# Side-chain edits in a minibinder against a DUF1450 domain-containing protein

The target was a DUF1450 domain-containing protein from Staphylococcaceae, represented by a sequence that may cover a single domain. The binder was a helical minibinder of 92 residues. All structures and binding outcomes described here were computed, not measured.

Target sequence: MYTIVEFCNANMQKGTHDVYAQLDGNPGIDVVDYECTNNCGLCSKSYFVLVDGEIVAAKNSEQLLEKTYKRIDKNNQALDE

Starting binder sequence: SRRRALEAMSRMIRLMKSNPELFREFEREVIEAASSHEALIDVTRKHYKRFLKSMSSQELRREMILAAKLVVNQMEKDLDFAREFVREVARN

Predicted complex (target, then binder):
Amino acid sequence: MYTIVEFCNANMQKGTHDVYAQLDGNPGIDVVDYECTNNCGLCSKSYFVLVDGEIVAAKNSEQLLEKTYKRIDKNNQALDE
Amino acid sequence: SRRRALEAMSRMIRLMKSNPELFREFEREVIEAASSHEALIDVTRKHYKRFLKSMSSQELRREMILAAKLVVNQMEKDLDFAREFVREVARN
């Protein structure tokens, strides 16, 4: 089952390279990075990614990784319908 | 369901055709990979990311992602669907 996770390069440079690397190592996950995702308000306030086009945000990279995997699991369960 | 995946296929191809240069490259590689189910999936995963990077609208990216997720997951489990995908991409 495939999930797409999108990263903003500016937000990633604040400290989500670990999250990118961990997700990129998972063969069921496609990671994509852009210069800007047009989420500048979130970029200044939090760490975030987009999981299947939906924002997942957290106050640190560890919580972001945990929330991201939870969203991936939820979305993959929905595919079975 | 297979029906939802067929609808997603149509949306995905329409979105990709908005960039005809990238679509022509994708079409060529899909045709080259058509005889290998694993290669076809790899080519499709490679290319939809290229299309995403060419898009500026977050809403269009979301539509592409949701369609591609349904298409790729269906292709993995349904060989006839994968063959239909090749036919639709090559149709022009």

The site centred on target strands carrying I4, E6, D30, V32, D33 and Y34, a mixture of nonpolar and acidic side chains. It extended to target loop residues M1, Y2, P27, D52 and G53, and to a target helix bearing N75, N76 and L79. The binder met this surface with helices 3 and 4. Each design was made from, and compared with, the best sequence so far, termed the working design.

## 1. E27K+E76M

Binder residues E27, in helix 2, and E76, in helix 4, had no steady contact with the target. E27K+E76M was predicted to be neutral for binding, and the starting sequence remained the working design. K27 made no persistent contact, while M76 rested against target Y2. Binder Y48 lost its hydrogen bond and packing with target D30, which may have offset the added nonpolar contact.

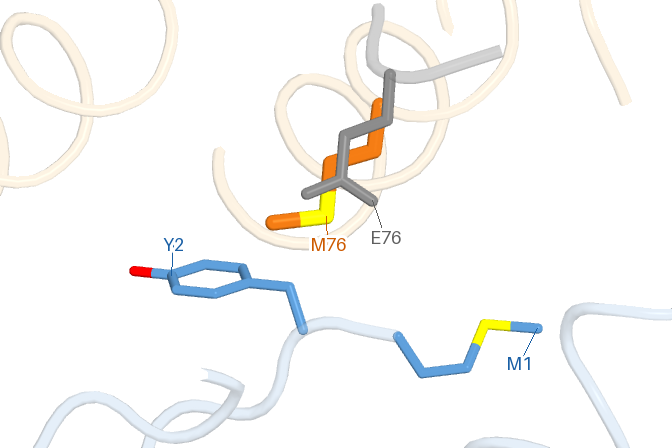
E76M near target M1 and Y2, with the old side chain in gray, the new one in orange and target residues in blue. Each close-up shows one of several predicted models, with close polar atoms joined by dashes; the description keeps to bonds found in a majority of the models.

## 2. L70M

Binder L70, in helix 4, only grazed target L79. With L70M, recognition of the target was expected to continue essentially unaltered, and the edit was not kept. Methionine found no lasting contact, suggesting that the marginal contact of leucine had contributed little.

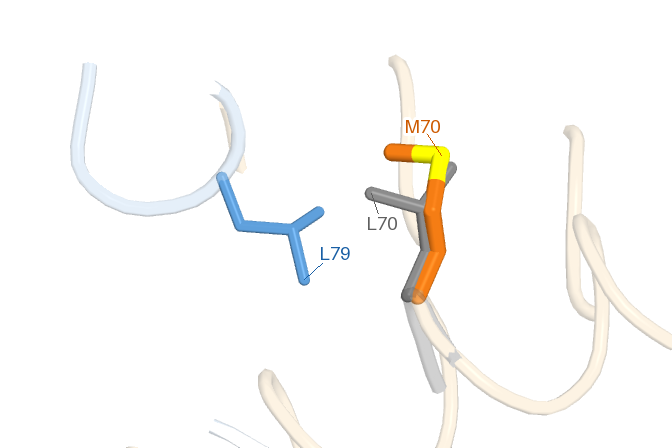
L70M shown with target L79.

## 3. R45K

Binder R45, in helix 3, lay against target Y2, hydrogen-bonded to the target P27 backbone and formed a salt bridge with target D30. After R45K, predicted affinity was on a par with the working design, which was retained. Lysine kept only the Y2 contact. Binder Y48 also ceased packing against target D30, and binder K53 lost its salt bridge with target D33. These interactions appeared dispensable, perhaps because exposed polar groups are nearly as well satisfied by water.

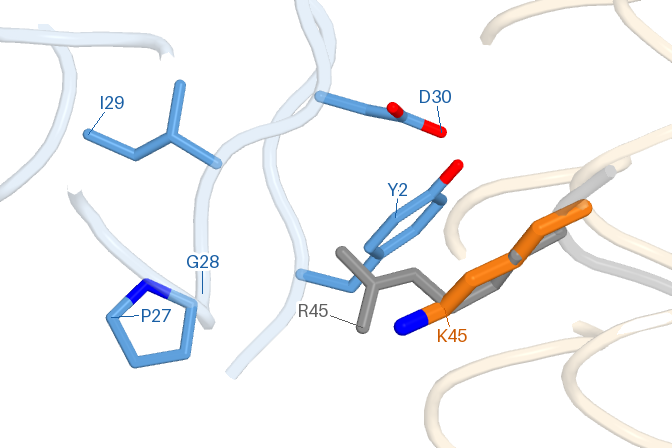
R45K with target Y2, P27, G28, I29 and D30.

## 4. Y48R+I65V

Binder Y48, in helix 3, contacted target I4 and D30, hydrogen-bonding to the latter. Binder I65, in helix 4, sat against target I4, E6 and D52. Y48R+I65V boosted predicted binding and became the working design. R48 lay along target Y2 and I4, while V65 kept target I4 and D52 but no longer reached E6. Less bulk around target I4 may have eased the fit, although neither edit could be credited separately.

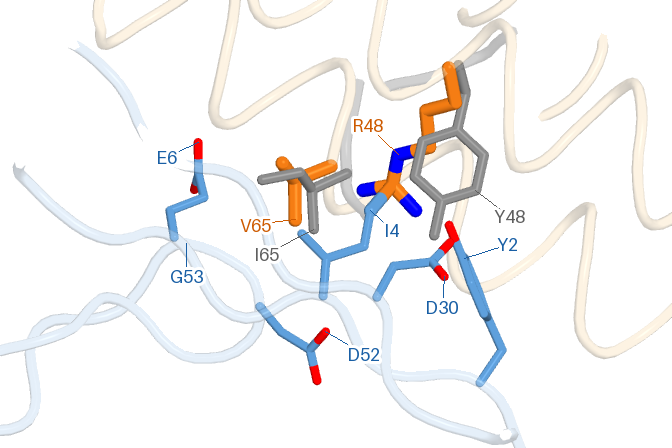
Y48R+I65V with target Y2, I4, E6, D30, D52 and G53.

## 5. N73M+E76V

In binder helix 4, N73 contacted target M1, Y2 and L79 and hydrogen-bonded to the Y2 backbone, whereas E76 merely brushed target M1 and Y2. With N73M+E76V, the binder was predicted to bind about equally well, and the pair was set aside. M73 retained only target L79, and V76 met target Y2. Binder R48 replaced binder K69 in hydrogen bonding to the target Y2 backbone, and binder L52 gained contact with target I4. Gains and losses plausibly balanced.

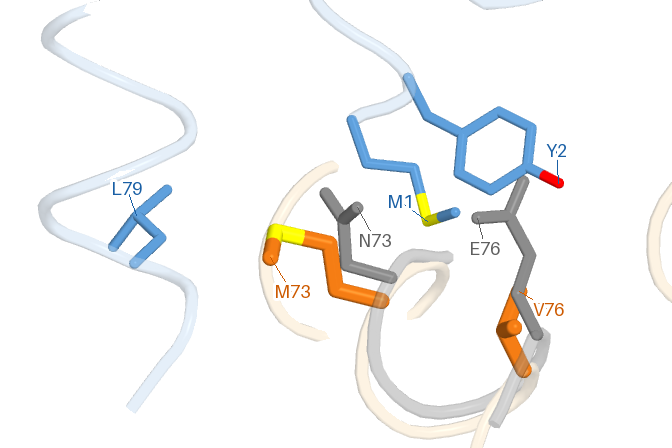
N73M+E76V with target M1, Y2 and L79.

## 6. E76D

E76D shortened the binder glutamate that lightly touched target M1 and Y2, preserving its charge. The complex was predicted to form more readily, and the edit entered the working design. D76 settled against target Y2, which gained contact with binder I41 and lost packing with binder N73. Binder L52 reached target I4. The short acidic side chain may have fitted this edge better. Contact with target Y2 alone did not explain the gain, since methionine and valine had also made it in neutral paired designs.

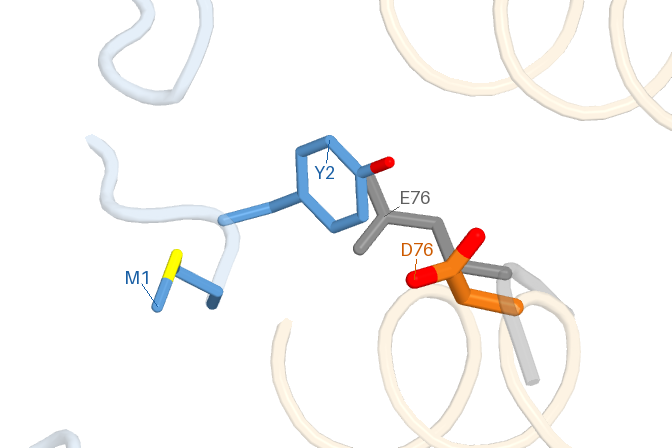
E76D with target M1 and Y2.

## 7. K69S

Binder K69, in helix 4, hydrogen-bonded to target T3, N76 and the Y2 backbone, lay against target D52 and L79, and formed a salt bridge with D52. K69S was computed to be neutral for binding and was not adopted. Serine scarcely reached target Y2 and D52, while binder L52 and N73 lost contact with target I4 and L79, respectively. The contacts did not explain this tolerance, though the cost of desolvating and ordering lysine may have cancelled much of its benefit.

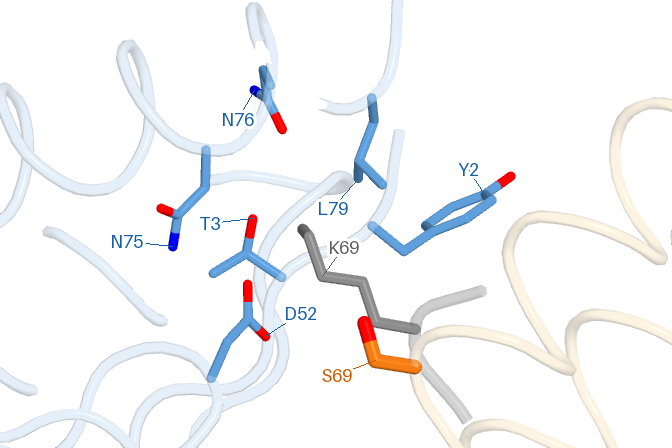
K69S with target Y2, T3, D52, N75, N76 and L79.

## 8. K49P

Binder K49, in helix 3, extended across target D30 and V32. With K49P, recognition of the target was predicted to deteriorate, so lysine stayed. Proline kept only the V32 contact, although binder K53 gained one with target Y34. Proline lacks the backbone amide hydrogen needed for helical hydrogen bonding, so it probably strained helix 3 as well as removing a positive charge beside target D30.

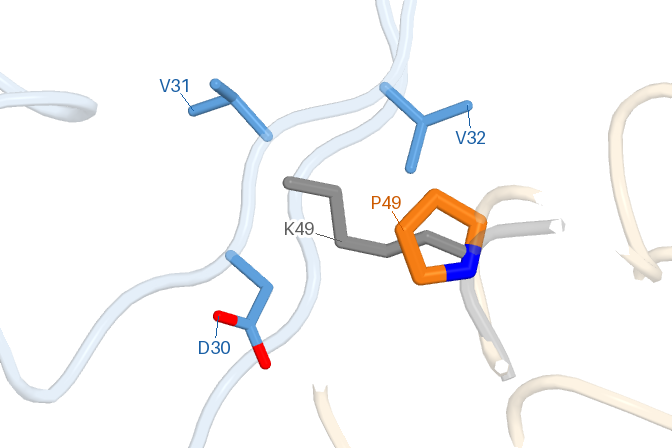
K49P with target D30, V31 and V32.

## 9. R62T+L70F

In binder helix 4, R62 made glancing contact with target G53 and E54, as did L70 with target L79. After R62T+L70F, modelled affinity roughly matched that of the working design, and neither edit was kept. T62 skimmed target G53, F70 leaned on target L79, and binder Q58 gained a hydrogen bond to target E6. Both edited positions seemed too peripheral to matter much, although opposing effects could not be excluded.

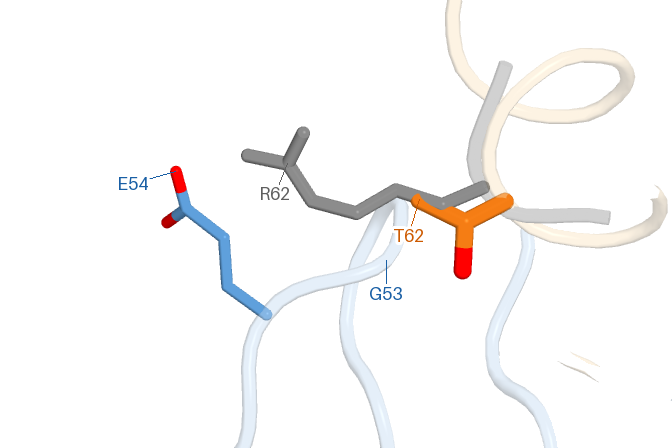
R62T with target G53 and E54.

## 10. V65K+L70K

Binder V65 sat against target I4 and D52, while binder L70 lay just within reach of target L79. V65K+L70K greatly reduced predicted binding and was discarded. The binder could no longer be placed reliably on the target, so new contacts could not be assigned. A long, charged side chain plausibly fitted poorly against target I4 at binder position 65, despite the acidic residues nearby, but the effect of L70K was not separated.

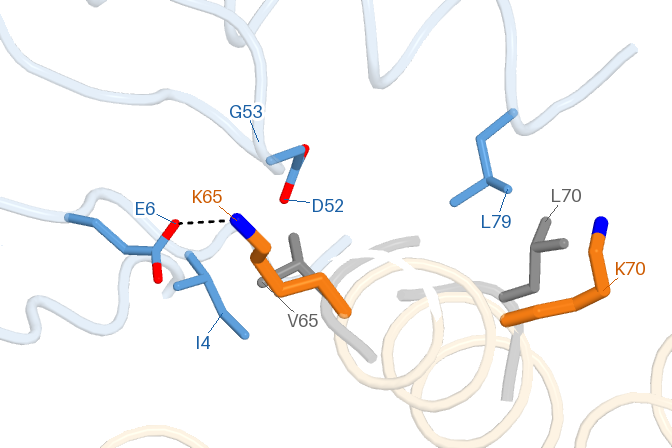
V65K+L70K with target I4, E6, D52, G53 and L79.

## 11. R45M

Binder R45 contacted target Y2 and D30, with a salt bridge to D30 and a hydrogen bond to the target P27 backbone. With R45M, the binder was expected to bind about equally well, and arginine was retained. Methionine kept only the Y2 contact. Hydrogen bonding to the target Y2 backbone passed from binder K69 and N73 to binder R48, and binder L52 lost target I4. As with R45K, a long side chain resting on target Y2 appeared sufficient.

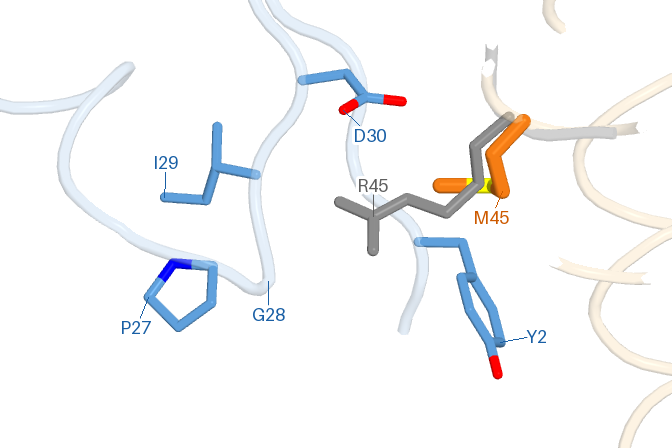
R45M with target Y2, P27, G28, I29 and D30.

## 12. L52F

Binder L52, in helix 3, nestled against target I4 and Y34. With L52F, the complex was predicted to form far less readily, and the edit was rejected. Phenylalanine kept target I4 but exchanged Y34 for V32. Target Y2 lost packing with binder I41 and D76 and its backbone hydrogen bond with binder N73, while gaining packing and a hydrogen bond with binder R48. These wider changes suggested that the rigid ring was too bulky and shifted the binder.

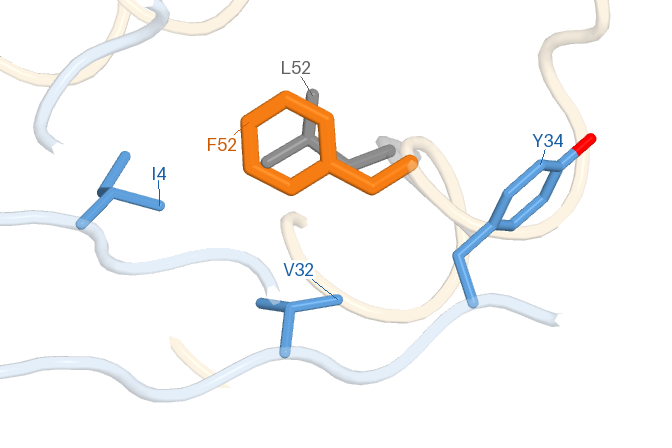
L52F with target I4, V32 and Y34.

## 13. R48I

Binder R48 lay against target I4 and formed a salt bridge with target D30. R48I was predicted to be strongly beneficial for binding and was carried into the working design. Isoleucine itself only brushed target Y2 and I4. Binder K69 gained contact with target N75, and target Y2 packed with binder N73 in place of binder I41 and D76. Direct contacts did not account for so large a gain. A compact, uncharged side chain may have let the helices seat better without confining a charge beside nonpolar residues.

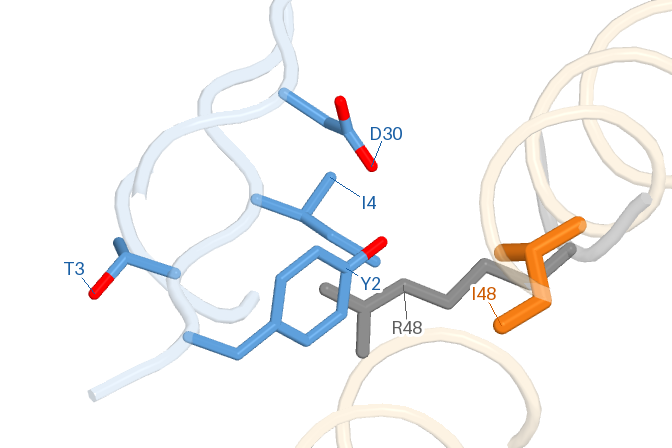
R48I with target Y2, T3, I4 and D30.

## 14. I48V

I48V trimmed the binder isoleucine that lightly contacted target Y2 and I4. Recognition was predicted to remain much the same, and isoleucine stayed. Valine made similarly faint contacts, and binder Q58 gained a hydrogen bond to target E6. This supported the inference that compactness and nonpolar character mattered more here than extensive packing.

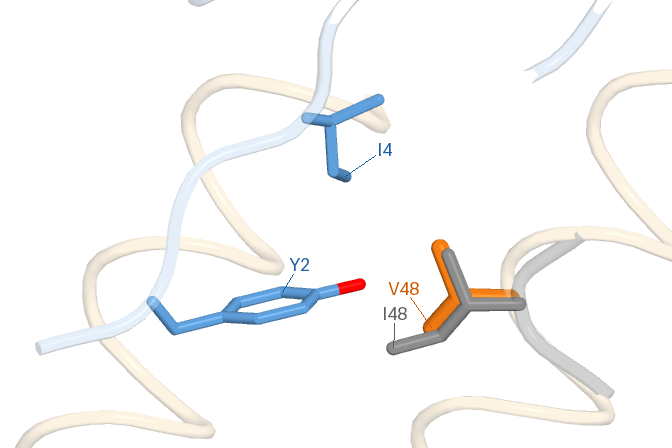
I48V with target Y2 and I4.

## 15. R62Y

Binder R62 now rested on target G53 and hydrogen-bonded to its backbone. After R62Y, computed affinity was level with the working design, which was left unchanged. Tyrosine preserved the packing without the hydrogen bond, suggesting that neither that bond nor the positive charge was essential beside this loop.

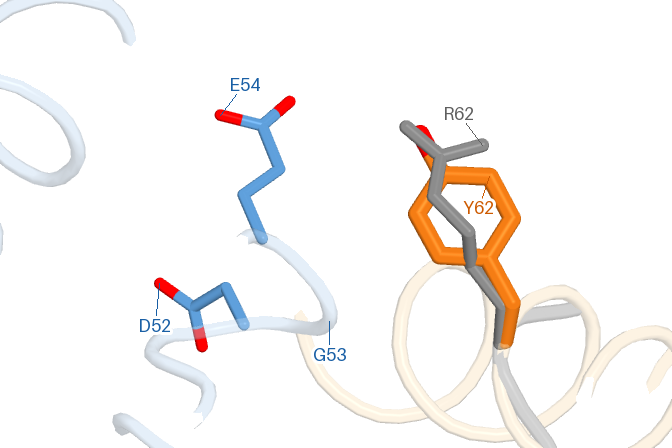
R62Y with target D52, G53 and E54.

## 16. L70H

Binder L70 still made only marginal contact with target L79. L70H did not appreciably alter predicted binding and was not carried forward. Histidine lay against target L79. Binder Q58 gained a hydrogen bond to target E6 and contact with target T37, and binder R61 hydrogen-bonded to the target C36 backbone. As with the design containing L70F, closer contact at this rim appeared to offer little.

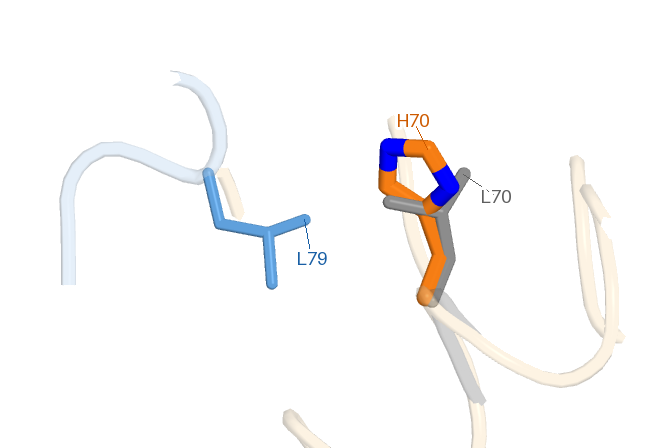
L70H shown with target L79.

## 17. N73Y

Binder N73 touched target M1, Y2 and L79 and hydrogen-bonded to the Y2 backbone. With N73Y, the binder was predicted to bind about as well, and asparagine was kept. Tyrosine retained target M1 and L79 and hydrogen-bonded to target D80 instead. Binder L52 lost contact with target I4, and binder K69 lost its hydrogen bond to target T3. The new bond may have compensated, or the exchanged interactions may have mattered little.

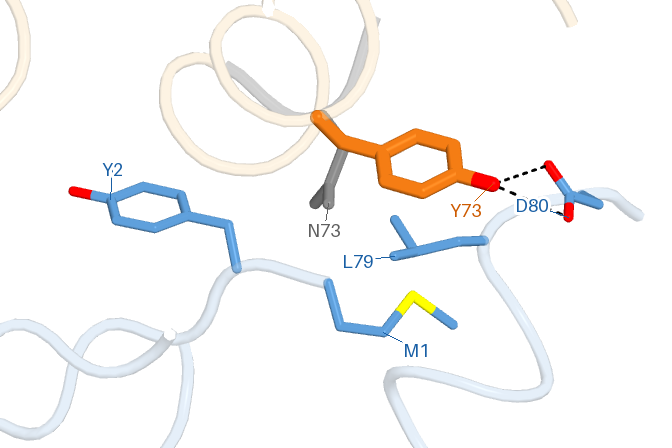
N73Y with target M1, Y2, L79 and D80.

## 18. L52I+R61K

Binder L52 contacted target I4 and Y34, and binder R61, in helix 4, also lay against Y34. With L52I+R61K, the complex was expected to form about as readily, and the working design stood. Both new side chains kept those contacts, and I52 added target V32. Binder K53 lost its hydrogen bond to the target D33 backbone, while binder K69 and N73 lost target N75 and L79, respectively. Preserving aliphatic volume and positive charge probably made the pair tolerable.

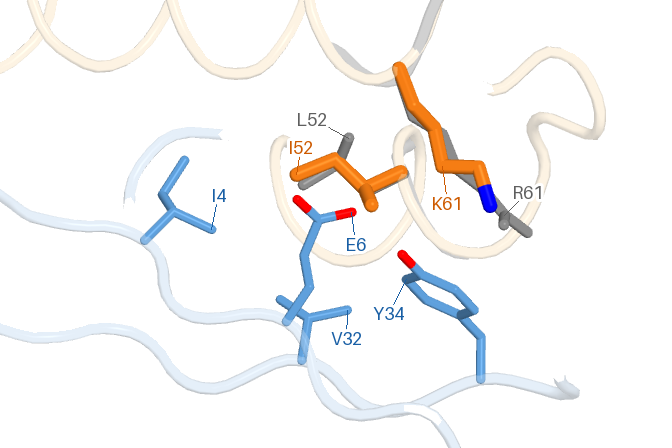
L52I+R61K with target I4, E6, V32 and Y34.

## 19. R45E+L52F

Binder R45 engaged target Y2, the P27 backbone and D30, while binder L52 sat on target I4 and Y34. R45E+L52F was predicted to be strongly detrimental to binding and was discarded. E45 kept only target Y2. F52 contacted target I4, E6 and Y34, with a backbone hydrogen bond to Y34. Binder K49 lost its packing and salt bridge with target D30, and binder K53 its hydrogen bond to the target D33 backbone.

New salt bridges from binder R61 and R62 to target E6 and E54, respectively, did not compensate, nor did closer contact between binder I48 and target Y2. Phenylalanine was the likely main cause, given its large predicted penalty alone, although repulsion between E45 and target D30 may have contributed.

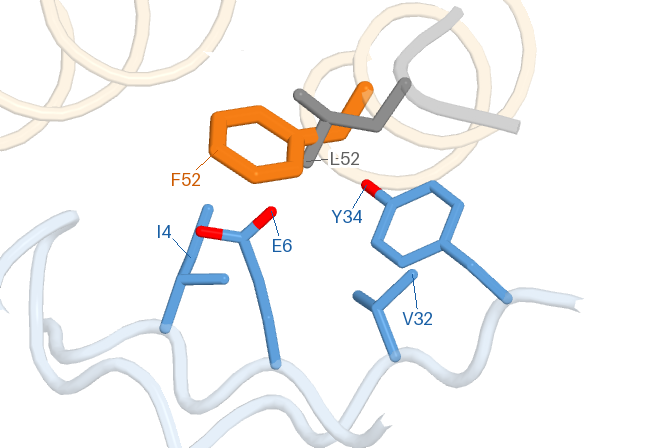
L52F with target I4, E6, V32 and Y34.

## Final design and target preferences

The best design overall was design 13, which differed from the start by Y48I+I65V+E76D. It was predicted to bind far better than the starting sequence, and its interface was modelled with confidence.

Final binder sequence: SRRRALEAMSRMIRLMKSNPELFREFEREVIEAASSHEALIDVTRKHIKRFLKSMSSQELRREMVLAAKLVVNQMDKDLDFAREFVREVARN

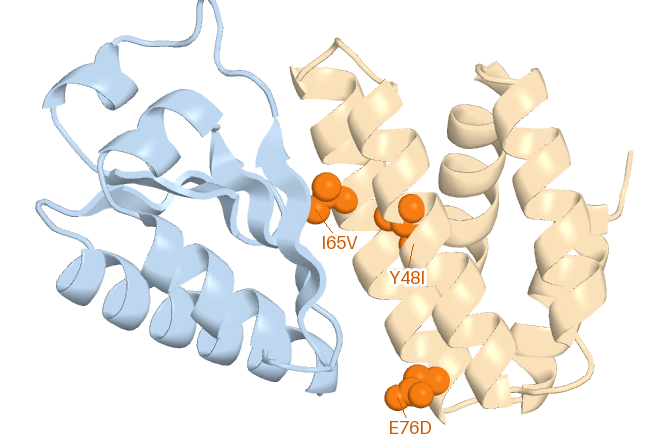
The whole final complex, with the target in pale blue, the binder in pale orange and side chains that differ from the start as orange spheres.

The predictions favored modestly sized aliphatic side chains around target I4: isoleucine or valine at binder position 48, leucine or isoleucine at 52, and valine at 65, although the last was introduced only in a pair. At the edge near target Y2, they preferred aspartate to glutamate at binder position 76.

Around this centre, binder K49 and K53 paired with target D30 and D33, while binder R61 and V72 covered target Y34 and Y2, respectively. Binder K53 and V72 were never edited, so their importance remained untested. Binder positions 45, 62, 69, 70 and 73 accepted varied replacements, showing that a richly connected residue was not necessarily essential to predicted affinity.

The predictions disfavored phenylalanine at binder position 52, arginine rather than a compact residue at 48, proline at 49, and lysines introduced together at 65 and 70. Overall, they appeared to reward intact helices and an uncrowded nonpolar fit against the target strands more than additional salt bridges or hydrogen bonds.